Side-chain swaps in a nanobody against a bacterial monooxygenase

The target is a bacterial antibiotic biosynthesis monooxygenase: MHSSQTGTQPVTVVITCTIQPDKLELARRELRAVIRQVMALEPACLGIRVHEDARAPNRWLIVEQWASEAAFTGPHMQQPHMQAFMQTAQTFLDGQADFGFWHETLAT

The starting nanobody, numbered sequentially along its chain, is: EVQLVESGGGVVQPGRSLRLSCAASGFKLMGIFAHWVRQAPGKGLEWIGYIAAFDYTKYNPSLKSLVTISRDDSTNTLYLQMNSLRAEDTAIYYCAKADGLDSSADPLAYIDYWGKGTLVTVSS

Modelled complex:
Amino acid sequence: MHSSQTGTQPVTVVITCTIQPDKLELARRELRAVIRQVMALEPACLGIRVHEDARAPNRWLIVEQWASEAAFTGPHMQQPHMQAFMQTAQTFLDGQADFGFWHETLAT
Amino acid sequence: EVQLVESGGGVVQPGRSLRLSCAASGFKLMGIFAHWVRQAPGKGLEWIGYIAAFDYTKYNPSLKSLVTISRDDSTNTLYLQMNSLRAEDTAIYYCAKADGLDSSADPLAYIDYWGKGTLVTVSS
Repeated sequence: MHSSQTGTQPVTVVITCTIQPDKLELARRELRAVIRQVMALEPACLGIRVHEDARAPNRWLIVEQWASEAAFTGPHMQQPHMQAFMQTAQTFLDGQADFGFWHETLAT
Repeated sequence: EVQLVESGGGVVQPGRSLRLSCAASGFKLMGIFAHWVRQAPGKGLEWIGYIAAFDYTKYNPSLKSLVTISRDDSTNTLYLQMNSLRAEDTAIYYCAKADGLDSSADPLAYIDYWGKGTLVTVSS
């Protein structure tokens, strides 16, 4: 077994976005469907947690754990289910999503 | 095979606008961090901006008012629109893709594939 130390560094991907208010149920359905496919087909995804803002449920915070940043930015984005989801998301997003990459330093 | 091919360069007069294209093959541009970078004669690389998933864009603050990055998913093509061109905009313009994003503000650090570039000369 020969792998780079950097190829095994997990990363937390934090995504924030706003959903068009009249599209919220559509967005919830589409997100659940794509997450099911990600978890079934992409072993590099270690978990996904979806949050709606407590005062504005159309404001979302999505926290994802991935085996590496490269797995997220490369193969994940090329999956047919992600490509289809991103095309549909253009119809329900209000503006742009924002992305960040983080390293977890403490968990209890 | 991953390929990025820039086009649309040439000689343009000051004050004019120009749109550059970057045709991508071997992967889908939608979802990746796709960059434009330029290099003026005798200068280092200057990052222009990127487009990412869900049409998120980020620009070099010094160029933000002059440039727009867009993507056509049906043709898998990245675009750079440049307005009000000046002589100092003379450069080789590259498109590039990244396998990560450095939040420390060095966006070039994660570029893993570069196009060959297209020359833009702004000259009267």

Nothing here was measured in an experiment; structures and binding effects alike are computed predictions.

What does G100→Y in the binder's CDR3 do? The mutant is expected to be a weaker binder than the starting design, which remains the parent sequence. G100 only grazes target E69 and T73. The tyrosine version cannot be placed reliably on the target, so its contacts offer no explanation.

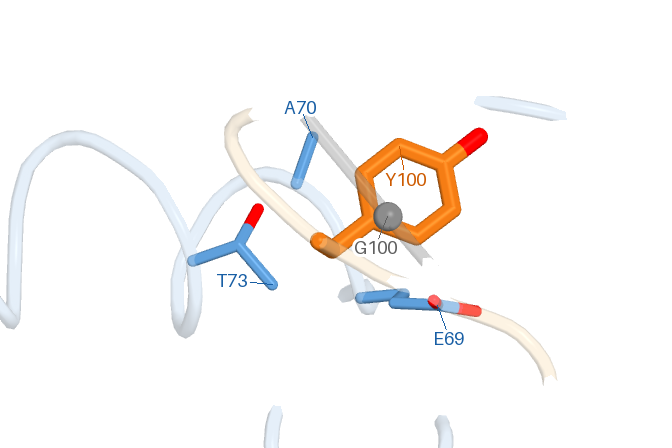
G100→Y is overlaid on the earlier pose near target E69, A70 and T73, with the old side chain gray, the new one orange and target residues blue. These views use one predicted model apiece and draw its polar contacts as dashes; the discussion ignores those that don't recur across predictions.

How does A98→S, also in CDR3, fare? A weaker binder is expected, and alanine stays. Binder A98 has no lasting contact with the target and the mutant's pose is uncertain, so any effect of the added hydroxyl may be indirect.

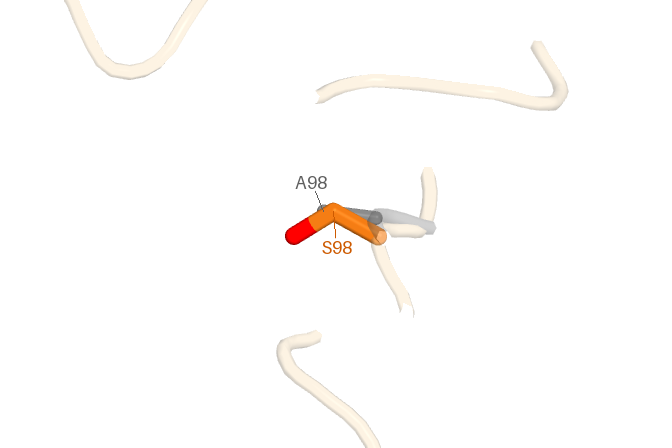
A98→S is overlaid on the earlier pose, with no target residue near enough to draw.

What follows from M30→Y in the binder's CDR1? This swap is expected to give a weaker binder and is dropped. M30 lies against target Q83, M86 and Q87, and its backbone hydrogen-bonds to Q83. A flexible methionine may follow this helix better than a rigid ring, though the mutant has no dependable pose to confirm it.

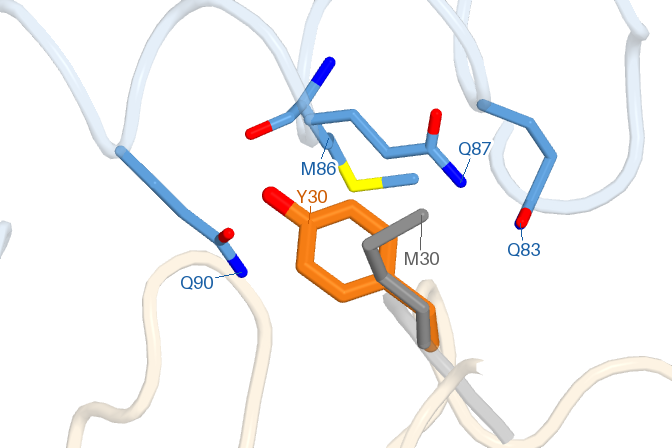
M30→Y is overlaid on the earlier pose beside target Q83, M86, Q87 and Q90.

How does F27→N in the same loop compare? The mutant is expected to be a weaker binder, so F27 stays. The phenylalanine only brushes target Q78, and the asparagine version has no trustworthy placement. The ring may help support CDR1 itself.

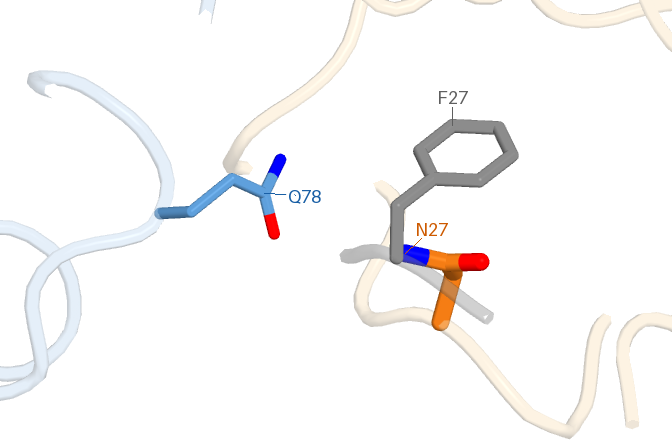
F27→N is shown with target Q78.

What happens with A52→F in the binder's CDR2? It is expected to be a far stronger binder and becomes the parent sequence. Alanine makes no steady contact, whereas phenylalanine rests against target M77 and F99, plausibly filling a hydrophobic gap. Binder F54 also gains a backbone-to-backbone hydrogen bond with target A97. These gains apparently outweigh the loss of binder F33's contact with target F101 and of the backbone hydrogen bonds from binder D55 and L101 to target Q96 and E69, respectively.

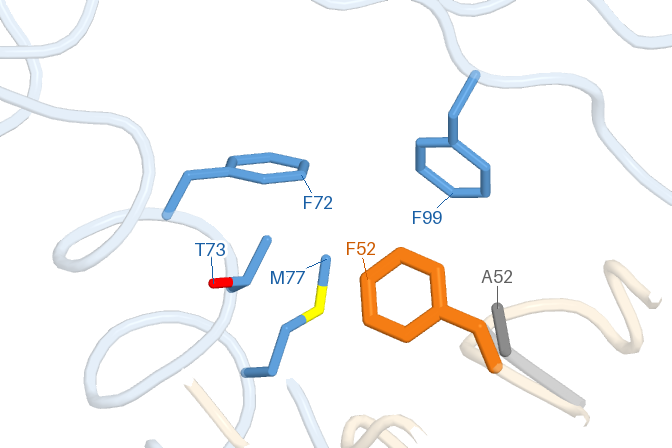
A52→F is shown among target F72, T73, M77 and F99.

Does F33→L in the binder's CDR1 matter? The mutant is expected to be about as strong a binder as the parent sequence, which is retained. Leucine gives up the ring's contact with target T73. New packing of binder M30, I32 and F52 against target Q83, Q78 and F72, respectively, may compensate.

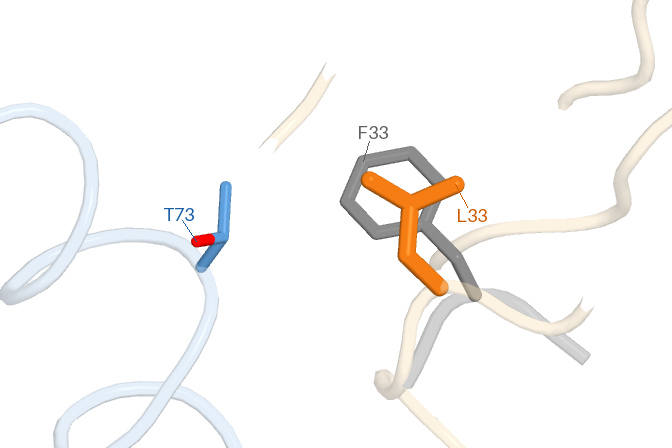
F33→L is shown beside target T73.

What does the binder swap F52→I bring? A far weaker binder is expected, and F52 stays. The ring meets target M77 and F99, while the isoleucine mutant has no reliable pose. Hydrophobic character alone seems insufficient, perhaps because isoleucine lacks the reach and flat face of phenylalanine.

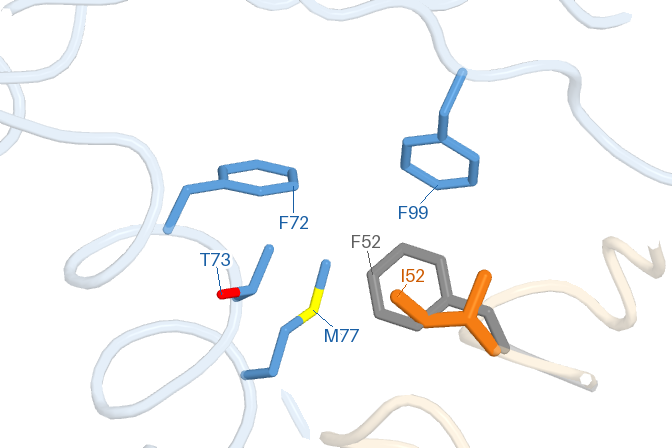
F52→I is shown with target F72, T73, M77 and F99.

And F52→V at the same position? This mutant is also expected to be a far weaker binder and is set aside. Its placement is uncertain, but valine, like isoleucine, branches close to the backbone and probably cannot span the distance to target M77 and F99.

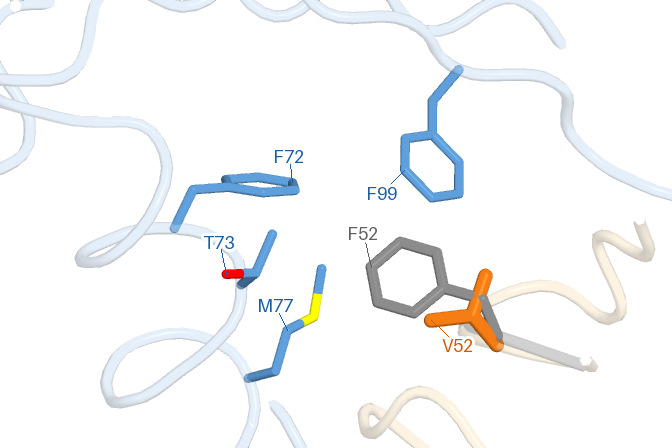
F52→V is shown with target F72, T73, M77 and F99.

What does G100→Y do in the present parent sequence? Here it is expected to make a stronger binder, and it is carried forward. Glycine's backbone hydrogen bond to target T73 gives way to tyrosine packing against target A70 and T73. The backbones of binder L101 and S103 gain hydrogen bonds to target T73 and E69, respectively. Only F52 distinguishes this mutant from the earlier G100→Y, which suggests that the tyrosine helps once CDR2 is firmly seated.

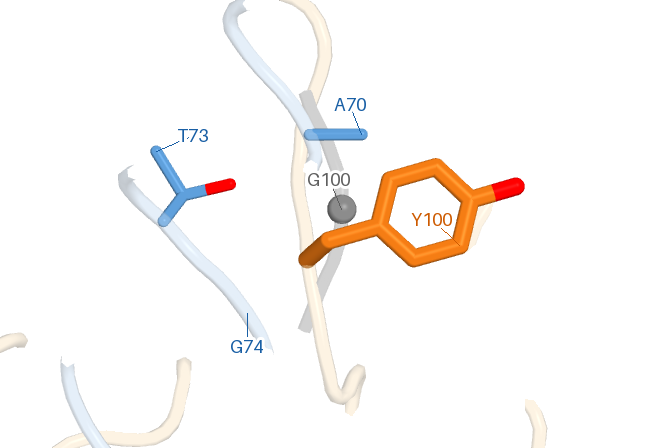
G100→Y is shown beside target A70, T73 and G74.

How does the binder respond to A53→M in CDR2? It is expected to become a far weaker binder, so alanine is kept. A53 touches target M77, and methionine reaches target M86 and F99 as well. However, binder F52 loses its packing against target T73 and F99, and binder T57 loses its hydrogen bond to target Q96. The longer side chain seems to win its contacts by displacing more useful ones.

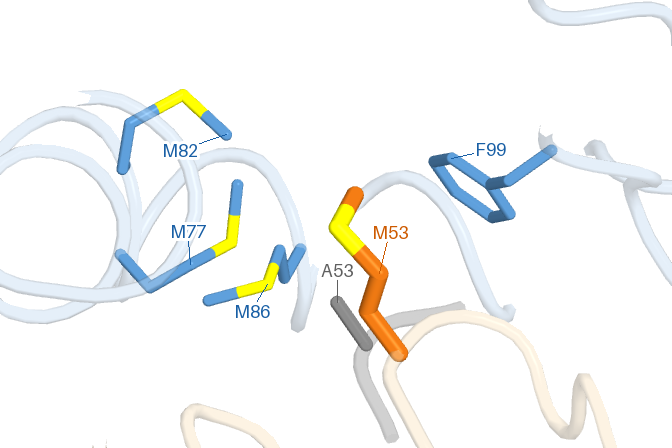
A53→M is shown among target M77, M82, M86 and F99.

What comes of F54→H, next along the loop? The expectation is a far weaker binder, and the swap is discarded. Binder F54 nestles among target F85, M86, A89, L93, A97 and F99. Histidine is smaller and more polar, so it probably suits this oily pocket poorly, although the mutant's own pose is unresolved.

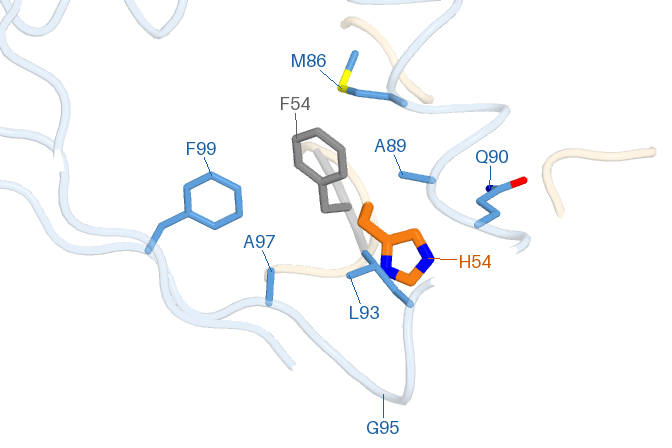
F54→H is shown with target M86, A89, Q90, L93, G95, A97 and F99.

Where does Y56→L in CDR2 leave the binder? It is expected to be a far weaker binder, leaving the parent sequence unchanged. Tyrosine lies against target D98 and F99, while leucine keeps only F99, and binder M30 loses touch with target Q87. A wholly nonpolar side chain may be ill suited beside the target's aspartate and nearby backbone.

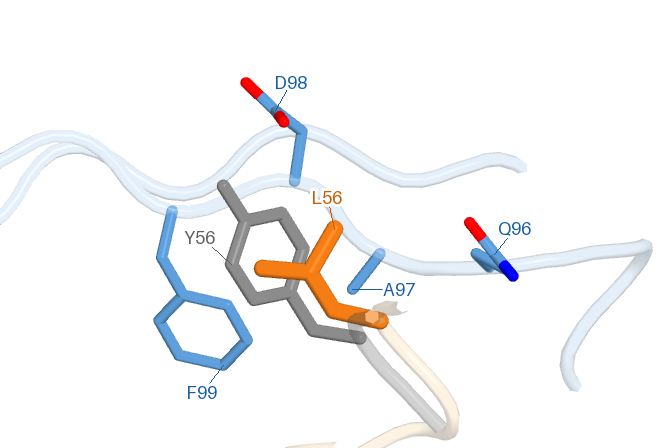
Y56→L is shown along target Q96, A97, D98 and F99.

What is the effect of F33→W in the binder's CDR1? A far weaker binder is expected, so F33 remains. Either ring touches target T73, but with tryptophan, binder F52 and A53 lose their packing against target T73 and M77, respectively, and binder T57 no longer bonds to target Q96. Since the smaller leucine is tolerated, excess bulk disturbing CDR2 is a likely cause.

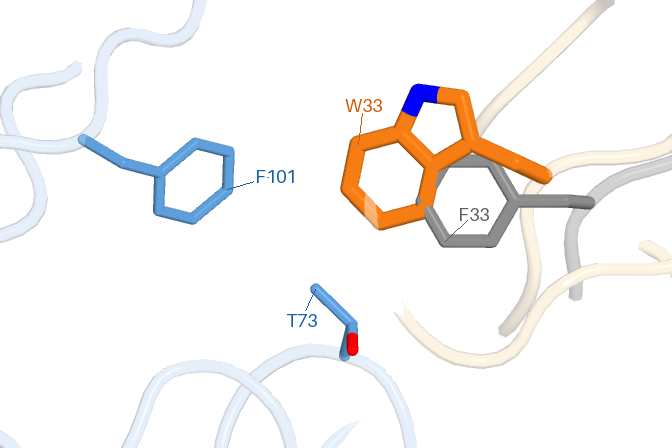
F33→W is shown with target T73 and F101.

How does T57→S in the binder's CDR2 turn out? The mutant is expected to be a weaker binder and is not kept. Threonine hydrogen-bonds to target Q96, which serine scarcely reaches despite also having a hydroxyl. Threonine's methyl group may hold that hydroxyl in position. Binder F52 and L101 also lose contacts with target T73, although binder K28 gains one with target Q83.

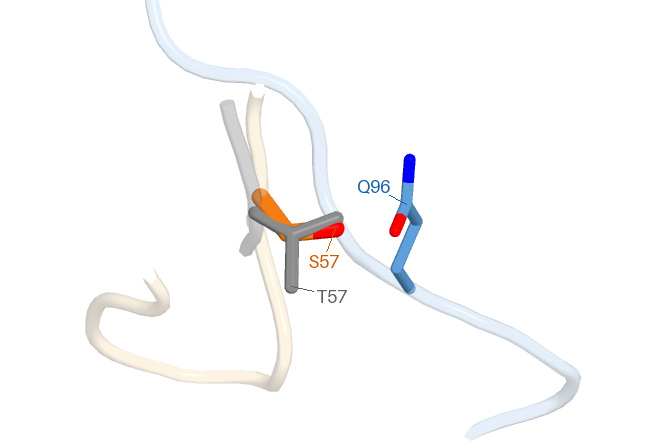
T57→S is shown beside target Q96.

What about Y56→S in the same loop? This mutant is expected to be a stronger binder and becomes the parent sequence. Serine gives up tyrosine's packing against target D98, still touches target F99, and adds a hydrogen bond to the backbone of target A97. Leucine also touches F99 but has no side-chain group to make that bond, so a well-placed hydroxyl appears to matter more here than size.

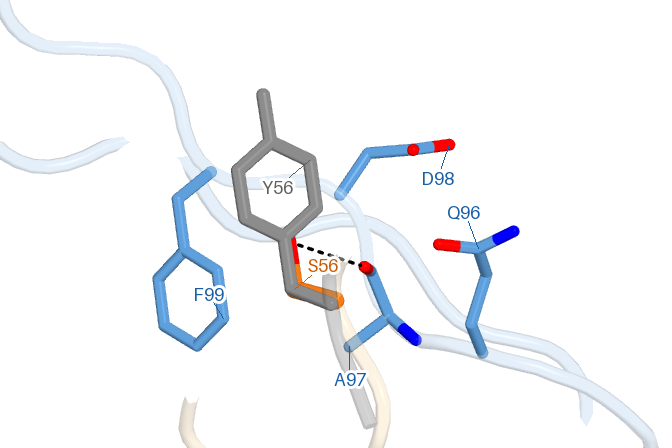
Y56→S is shown along target Q96, A97, D98 and F99.

What does the neighbouring binder swap D55→S do? It is expected to yield a weaker binder, and aspartate stays. Both side chains rest against target Q96, so the contacts do not explain the difference.

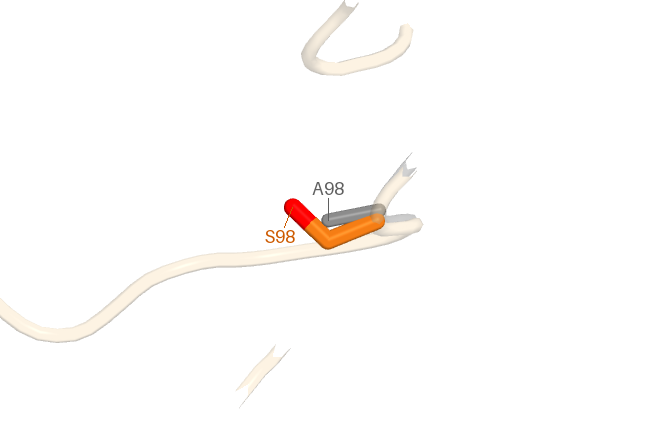
A98→S is shown with no target residue near enough to draw.



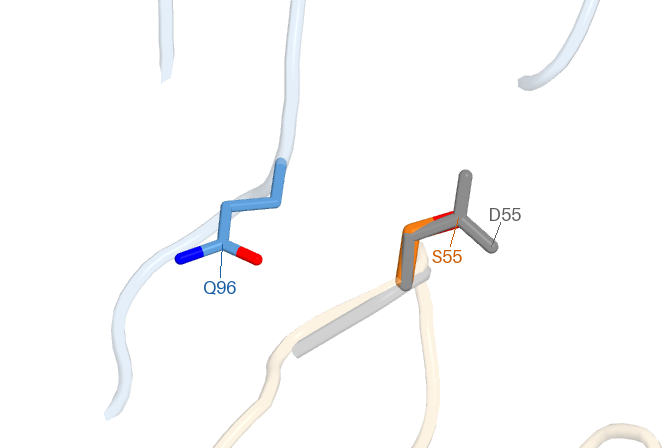
D55→S is shown beside target Q96.

The best design overall carries A52→F + Y56→S + G100→Y and is expected to be a far stronger binder than the start, with a confidently modelled interface. A98→S, tried on this parent sequence just before D55→S, is expected to give a binder of about equal strength and is not kept. Neither residue at binder position 98 steadily touches the target, although the backbone of binder D55 gains a hydrogen bond to target Q96. The best sequence is: EVQLVESGGGVVQPGRSLRLSCAASGFKLMGIFAHWVRQAPGKGLEWIGYIFAFDSTKYNPSLKSLVTISRDDSTNTLYLQMNSLRAEDTAIYYCAKADYLDSSADPLAYIDYWGKGTLVTVSS

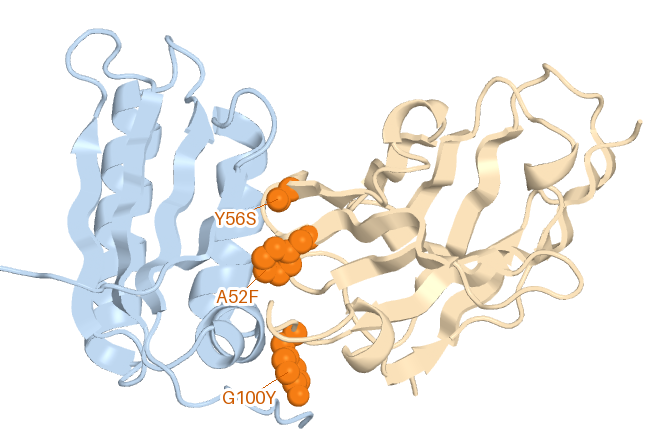
The whole final complex is shown with the target pale blue, the binder pale orange and the side chains that differ from the start as orange spheres.

The predictions favor a binder anchored through CDR2, with phenylalanine at 52 against target M77 and F99 and another at 54 in the pocket around target F85, M86 and L93. Around these rings they favor a small A53, an aspartate at 55, and hydroxyls at S56 and T57 that bond to the target's A97 backbone and Q96. On the flanks, binder M30 lies along the helix bearing target Q83 and Q87, and binder Y100 covers target A70 and T73, provided F52 is present.

They disfavor branched aliphatic residues at binder positions 52 and 56, histidine at 54, and extra bulk at 33 or 53 that disturbs the CDR2 contacts. They also favor keeping binder F27, even though it hardly meets the target.